The target is Type II secretion system protein H from Oxalobacteraceae.

Target sequence: MALPSMGKFINQTRLSGNVNEFIAATMLARSEAIQRAGAVTICRSSGAESGSNACDKSNSNWSSGWLIYVGTAADSPDSDASSAHRILARQGAFNAGTSITPASTATAITYNASGAPWPAPPGDFTFTFKNDFSHKVCFSPSGRISALPAGADTCPA

Starting minibinder sequence: LSAAERRRRLDFMRRYGAAIGADPRPMEEAMRPFARALESGDLDEIARSMPDLDDLTPRERRRFDAL

Folding the sequences together gives this model.
């Protein structure tokens, strides 16, 4: 098997890193929800590393980044400056050409005090770069997360 | 290209790989055609292979600058 070109290697590496950042975010949110005995939410955001405290529900492409905050999806840290202390982590936009889309079109994932996604686990997330590469990220019914190998497209039931 | 310039381009590529989170060993293997182009003076391959710092996200750029 021939080695991939350096450009393809770079793009594959960045996409895998993007998957790892998302997995880390879900692990942080789940852990914080358990530790705090209360809801913690990850929401899509379009300016999380540019000063925005707002969730962005305008579409379901999470390549713009996200916020992790204490509270439910209904209790989002909008423009209220006092809500900034509830923000646990911020993720800015990923590299151009990246798409991160849930099958469910969800714009938020909430973990409850048990560490379970509430009201239900999100659907699969698909990470792509310019339609050249893809990774699928799967949630179990209990909310455990796993990434499939590159190109695999079937999450376990 | 001079030996010093070839070394600078290889070092740049390694630093870039680290900034995007590449493991060093796979990065070195992926770089072999680029290293050969530097040795042979294949200007077209060198130009095609050089990534642009402006393509890095702010987080990646901070990582690059720190290395």
């Amino acid at each position: 098997m021939a080695l991939p070109s350096m450009g393809k290697f770079i793009n594959q590496t960045r996409l895998s890193g993007n998957v790892n950042e998302f997995i880390a975010a879900t692990m942080l949110a789940r852990s914080e929800a358990i530790q705090r005995a209360g809801a913690v939410t990850i929401c899509r955001s379009s300016g999380a590393e540019s000063g925005s405290n707002a969730c962005d529900k305008s579409n379901s492409n999470w390549s713009s980044g996200w916020l992790i905050y204490v509270g439910t999806a209904a209790d989002s840290p909008d423009s209220d400056a006092s809500s900034a202390h509830r923000i646990l982590a911020r993720q800015g936009a990923f590299n151009a050409g990246t798409s991160i889309t849930p099958a469910s079109t969800a714009t938020a994932i909430t973990y409850n005090a048990s560490g379970a996604p509430w009201p239900a686990p999100p659907g699969d997330f698909t990470f792509t770069f310019k339609n050249d590469f893809s990774h699928k990220v799967c949630f179990s019914p209990s909310g455990r997360i796993s990434a499939l190998p590159a190109g695999a497209d079937t999450c376990p039931a | 290209l001079s030996a010093a310039e070839r070394r600078r381009r290889l070092d740049f590529m390694r630093r870039y790989g680290a900034a995007i989170g590449a493991d060093p060993r796979p990065m070195e293997e992926a770089m072999r055609p680029f290293a050969r182009a530097l040795e042979s003076g294949d200007l077209d391959e060198i130009a095609r292979s050089m990534p642009d710092l402006d393509d890095l996200t702010p987080r990646e750029r901070r990582r690059f600058d720190a290395l």

All structures and effects on binding here are computed by a structure prediction model, so they are presumably reasonable guesses but are not measurements.

Round 1 makes L56W and T57D in the starting design, the first baseline, and predicted affinity turns out much lower. In the baseline, loop residue Thr57 rests against the target's Phe94 and Asn95, while Leu56 only grazes target Arg14. The variant cannot be placed reliably on the target. A charge beside an aromatic ring may be costly, or tryptophan may crowd the loop. Neither mutation is kept.

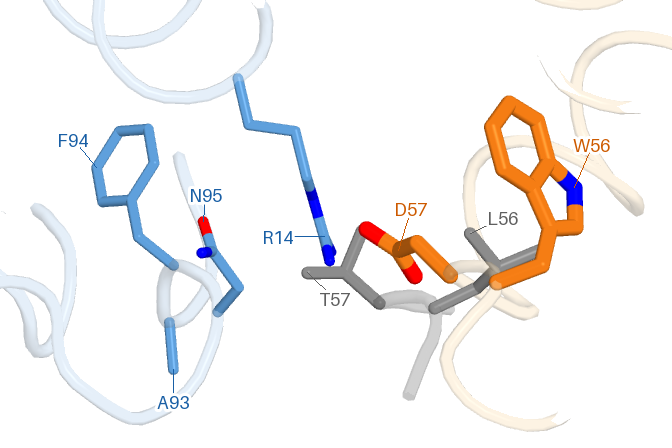
L56W and T57D laid onto the baseline pose near target Arg14, Ala93, Phe94 and Asn95, with old side chains gray, new ones orange and target residues blue. Dashes in these pictures mark polar contacts in a single prediction; only those that persist from model to model count as bonds in the text.

With A30V and F34L in place in round 2, modelled binding stays about level. On the binder's second helix, Val30 keeps alanine's contact with target Phe9 and also reaches the target's Pro4 and Met6. Leu34 meets that same methionine, as phenylalanine does. This nonpolar patch seems to tolerate modest hydrophobic swaps, but the added contacts bring no clear gain and the baseline stands.

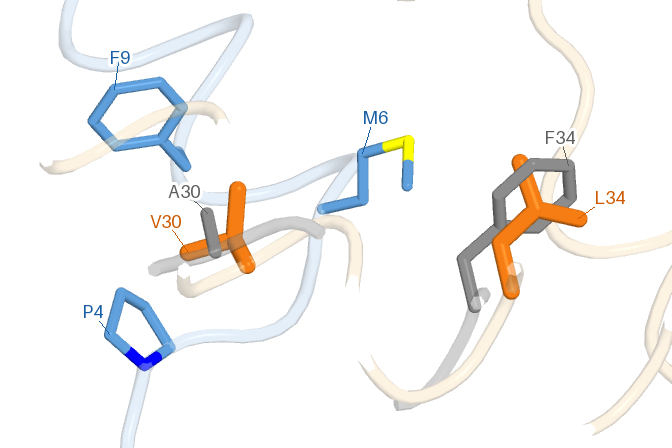
A30V and F34L with target Pro4, Met6 and Phe9.

For binding to the target, A30R and T57Y in round 3 are predicted to be very harmful. The binder's Ala30 lies against target Phe9, and its Thr57 against target Phe94 and Asn95. With both enlarged, no dependable complex emerges. Either site could be short of room, and arginine also brings charge to a nonpolar surface. Both mutations are dropped.

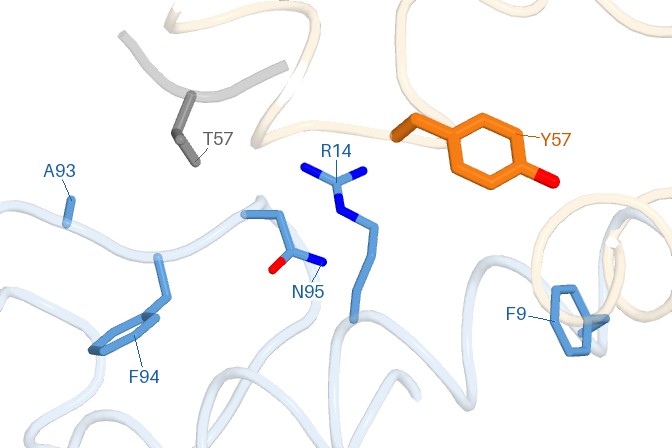
T57Y laid onto the baseline pose, with target Phe9, Arg14, Phe94 and Asn95.

Taken together, A30L and S49F in round 4 appear to strongly disfavor modelled binding. Ala30 touches target Phe9, and Ser49, on the binder's third helix, just brushes target Met6. Hydrophobic replacements suit such neighbors in principle, yet the variant has no trustworthy placement, which suggests too much bulk at one site or both. The baseline is unchanged.

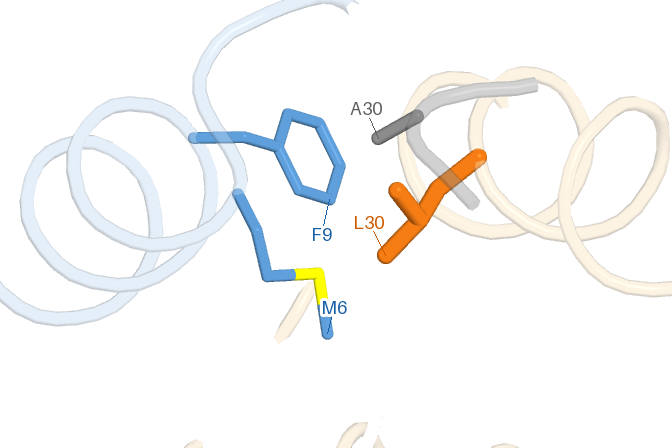
A30L with target Met6 and Phe9.

Predicted affinity following M27V and F34Y in round 5 turns out far lower. The original side chains cover the target's Phe9 and Met6, respectively, and the variant's binding mode is unresolved. Valine has less reach than methionine and suits a helix less well, while tyrosine brings a hydroxyl to a nonpolar contact. Either could contribute, and neither is retained.

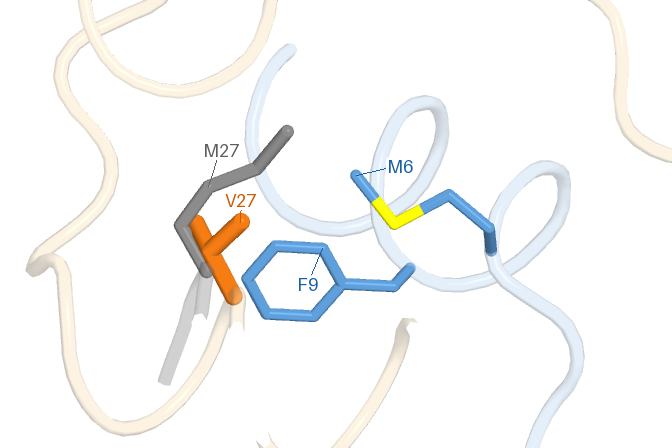
M27V with target Met6 and Phe9.

With I20H and D55F in place in round 6, computed binding falls sharply. Ile20, on the binder's first helix, nestles among the target's Ile10, Thr13 and Arg14, and binder Asp55 makes a backbone hydrogen bond to that arginine. The variant finds no convincing position. Polar histidine may replace the aliphatic contact poorly, or phenylalanine may disturb the loop. The pair is discarded.

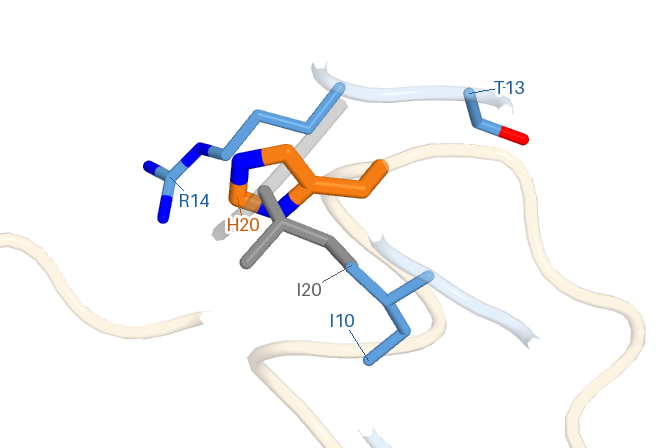
I20H with target Ile10, Thr13 and Arg14.

In round 7, R59L and E60K are expected to be very harmful to binding. On the binder's fourth helix, Arg59 hydrogen bonds to target Gln91 and Glu60 forms a salt bridge with target Arg14. Leucine's side chain cannot make that hydrogen bond, and lysine would put like charges together. Either plausibly explains why no reliable complex is found, and the baseline stays.

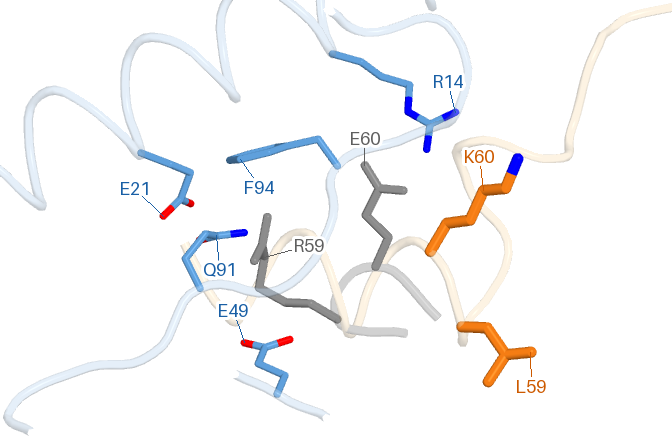
R59L and E60K laid onto the baseline pose, with target Arg14, Glu21 and Gln91.

As a pair, Y16F and E60S in round 8 appear to weigh heavily against predicted binding. Binder Tyr16 leans on target Ile10, a contact phenylalanine could presumably keep, whereas serine cannot replace Glu60's salt bridge to target Arg14. The lost charge is a natural suspect, but the variant's placement is too uncertain to check this. Both mutations are set aside.

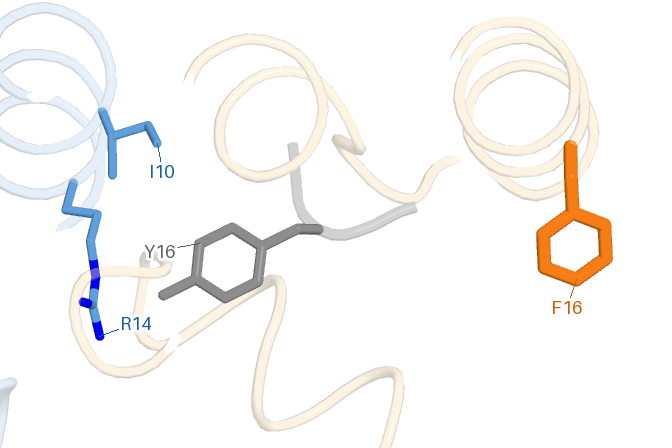
Y16F laid onto the baseline pose, with target Ile10 and Arg14.

Computed affinity following E29R and M31F in round 9 turns out much lower. The binder's Glu29 and Met31 only skim the target's Leu3 and Met6, respectively, yet the variant cannot be positioned with confidence. Such marginal contacts do not explain a loss this large. The baseline holds.

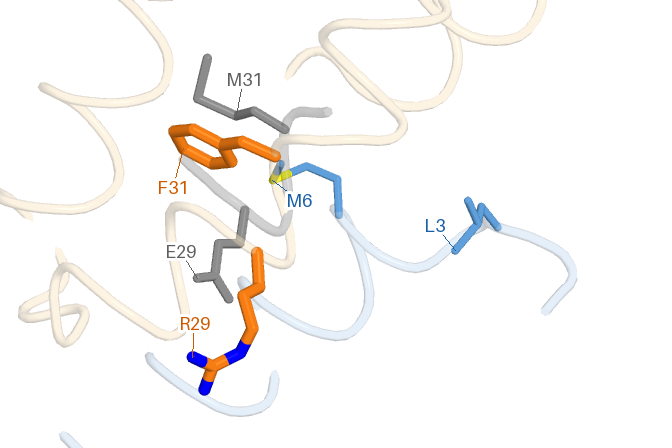
E29R and M31F with target Leu3 and Met6.

With Y16I and E29N in place in round 10, predicted binding falls steeply. The mutations remove the aromatic ring beside target Ile10 and the acidic group near target Leu3, and no credible bound arrangement remains. Isoleucine may fit poorly where the ring sits, and asparagine tends to destabilize helices. Neither goes forward.

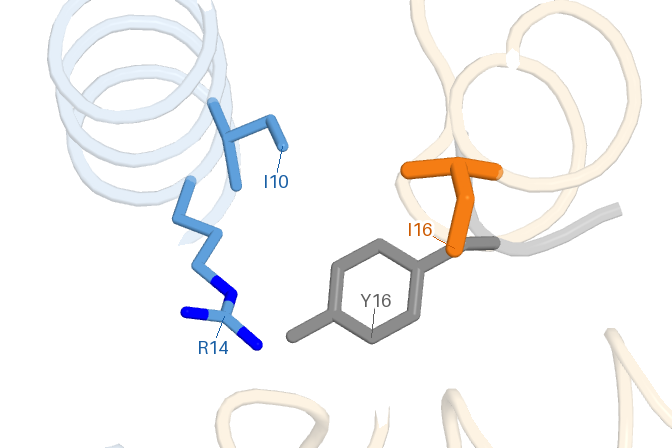
Y16I with target Ile10 and Arg14.

For binding to the target, P26I and A30G in round 11 are predicted to be beneficial. Ile26 takes over proline's contact with target Phe9, while Gly30 is left with only a light touch on the target's Met6 and Phe9. Elsewhere, binder Ser49 closes onto target Met6, and the binder's Arg62 and Arg63 gain salt bridges to target Glu49 and Glu21, respectively. Binder Tyr16 leaves target Ile10, and binder Ile20 leaves target Ile10 and Thr13.

These scattered changes suggest that the binder settles differently, perhaps because position 30 is smaller or because removing proline relaxes the helix. Both mutations enter the baseline.

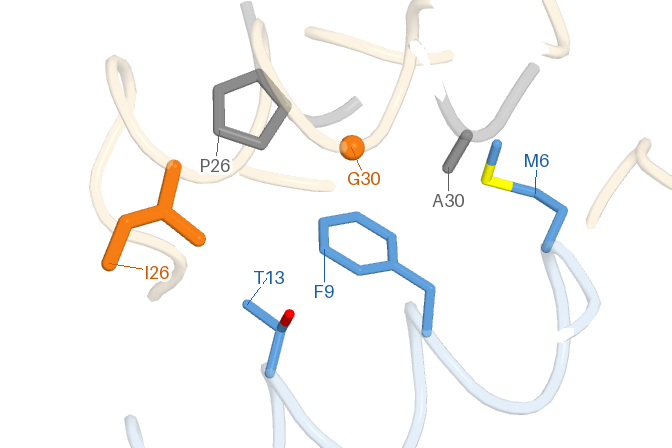
P26I and A30G with target Met6, Phe9 and Thr13.

Taken together, I20L and P51A in round 12 appear to disfavor modelled binding. Leu20 keeps the contact with target Arg14 and adds target Ile10, which binder Tyr16 also regains. However, Ala51 loses the hold that proline has on that isoleucine. The proline's packing or its stiffening of the loop may matter more than the added contacts. The round 11 design remains the baseline.

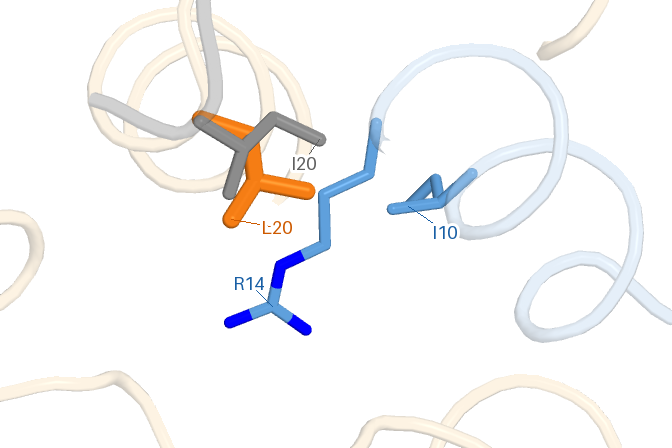
I20L with target Ile10 and Arg14.

Predicted affinity following M31L and D55G in round 13 turns out higher. Leu31 sits against target Met6, which Met31 hardly reaches. Gly55 preserves the hydrogen bond to target Arg14, since a backbone bond needs no side chain. Binder Ile20 also recovers target Ile10, and binder Pro33 picks up target Leu3. Closer nonpolar packing, a more accommodating loop or both may be responsible, and the pair is carried forward.

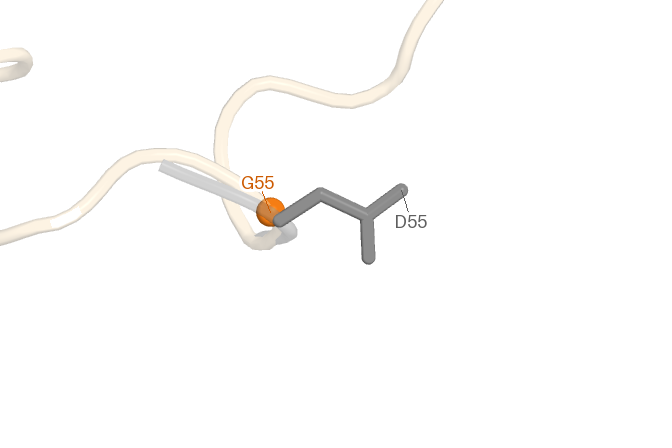
D55G, with no target residue near enough to be drawn.

With M27F and R59W in place in round 14, computed binding rises substantially. Phe27 spans the target's Phe9 and Ile10, where methionine meets only Phe9. Binder Arg59, which in this baseline forms a salt bridge with target Glu21, gives way to a tryptophan that lies against the target's Glu21, Gly92 and Phe94 and hydrogen bonds to the backbone of its Ala93. Binder Ala22 loses touch with target Thr13.

An indole offers both a broad face and a hydrogen bond donor, which seems well matched to this target loop, and binder Arg63 still pairs with the glutamate. The gain cannot be assigned to either aromatic alone, and both join the baseline.

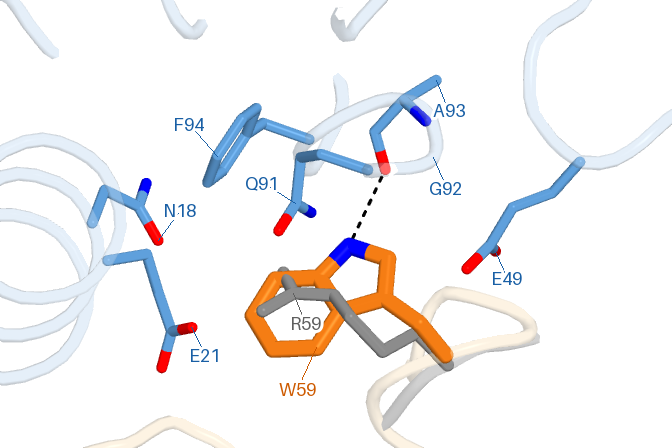
R59W with target Glu21, Gly92, Ala93 and Phe94.

In round 15, I26D and G30F are predicted to do great harm to binding. Asp26 gives up isoleucine's contact with target Phe9, and Phe30 now meets that ring. Binder Phe27 loses target Ile10 and binder Leu31 loses target Met6, although the binder's Tyr16, Ala22 and Phe34 gain contacts. The bulky ring may push the second helix out of its seat, and aspartate is a poor partner for a nonpolar surface. The baseline is retained.

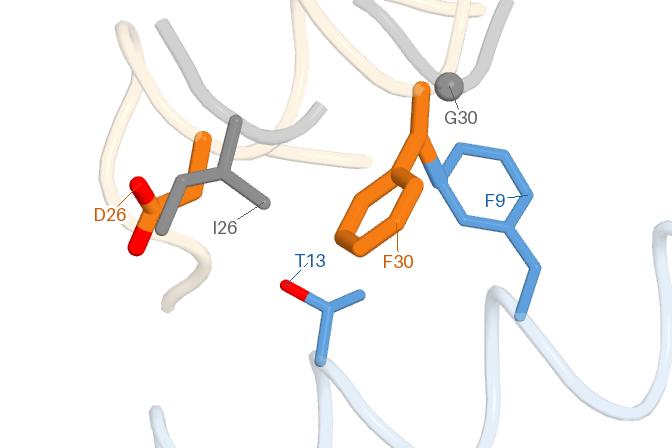
I26D and G30F with target Phe9 and Thr13.

In combination, F27T and G55D in round 16 appear to disfavor predicted binding. Thr27 scarcely reaches target Phe9 and no longer meets target Ile10, while the restored Asp55 keeps the backbone hydrogen bond to target Arg14. Lost aromatic packing is the more visible explanation, though a cost from giving up glycine cannot be excluded. Neither mutation is adopted.

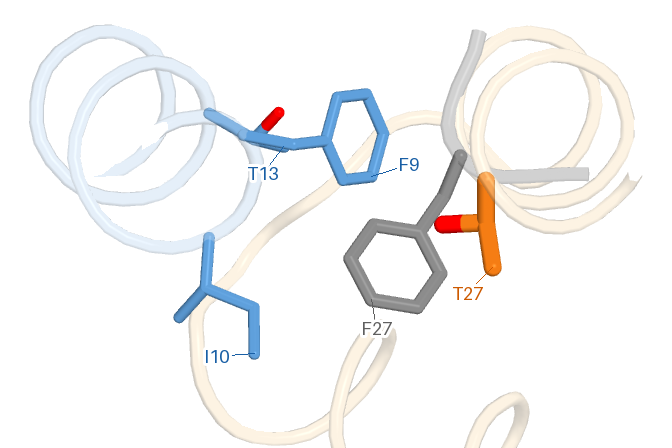
F27T with target Phe9, Ile10 and Thr13.

Modelled affinity following S49L and W59K in round 17 turns out far lower. Leu49 contacts target Met6, as serine does. Lys59 forms a salt bridge with target Glu21 and a hydrogen bond to target Gln91, but gives up tryptophan's packing and its bond to the target backbone. Binder Ile26 also loses target Phe9, while binder Tyr16 regains target Ile10. The polar contacts seem a poor substitute for the indole, though the larger residue at 49 may share the blame. Both mutations are rejected.

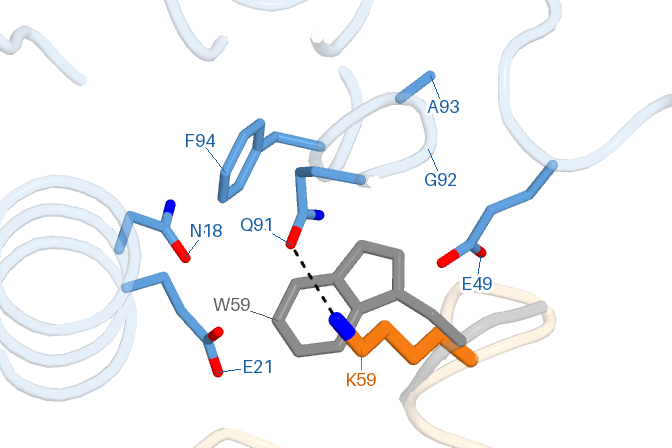
W59K with target Glu21, Gln91, Ala93 and Phe94.

The best design overall is the one from round 14, carrying P26I, M27F, A30G, M31L, D55G and R59W. It is predicted to bind far better than the start, and its interface is modelled with confidence.

Final sequence: LSAAERRRRLDFMRRYGAAIGADPRIFEEGLRPFARALESGDLDEIARSMPDLDGLTPWERRRFDAL

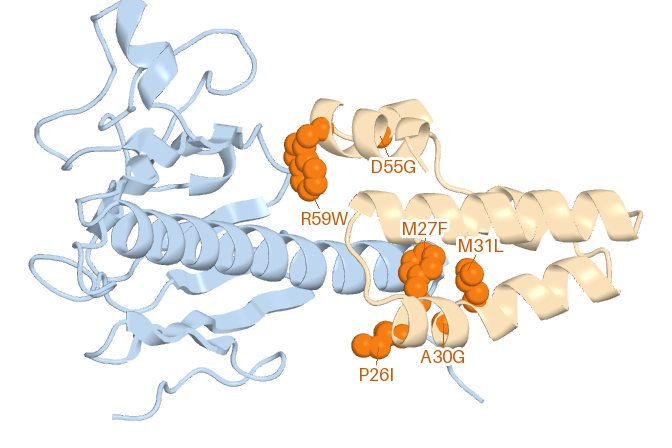
The final complex, with the target pale blue, the binder pale orange and the side chains that differ from the start as orange spheres.

The predictions favor a binder that covers the target's Met6, Phe9 and Ile10 with closely fitted, mostly nonpolar side chains. The binder's Met13, Leu31 and small Ser49 meet the methionine, Ile26 and Phe27 meet the phenylalanine, and Phe27 and Pro51 meet the isoleucine. Binder Pro33 extends this patch to target Leu3. At the target loop from Gly92 to Asn95, the favored arrangement is threonine at binder position 57 and tryptophan at 59, the latter supplying both surface and a hydrogen bond.

Complementary charge completes the modelled interface. Target Arg14 takes a salt bridge from binder Glu60, a backbone hydrogen bond from Gly55 and packing from Ile20, while the target's Glu49 and Glu21 pair with the binder's Arg62 and Arg63.

The predictions also favor keeping binder position 30 small: glycine, alanine and valine are accommodated, whereas every variant with leucine, phenylalanine or arginine there fares much worse. They argue against bulk at 49, an acid at 26, short branched residues at 27, and replacing Thr57, Trp59 or Glu60. Because all mutations come in pairs, each of these single-position preferences remains an inference.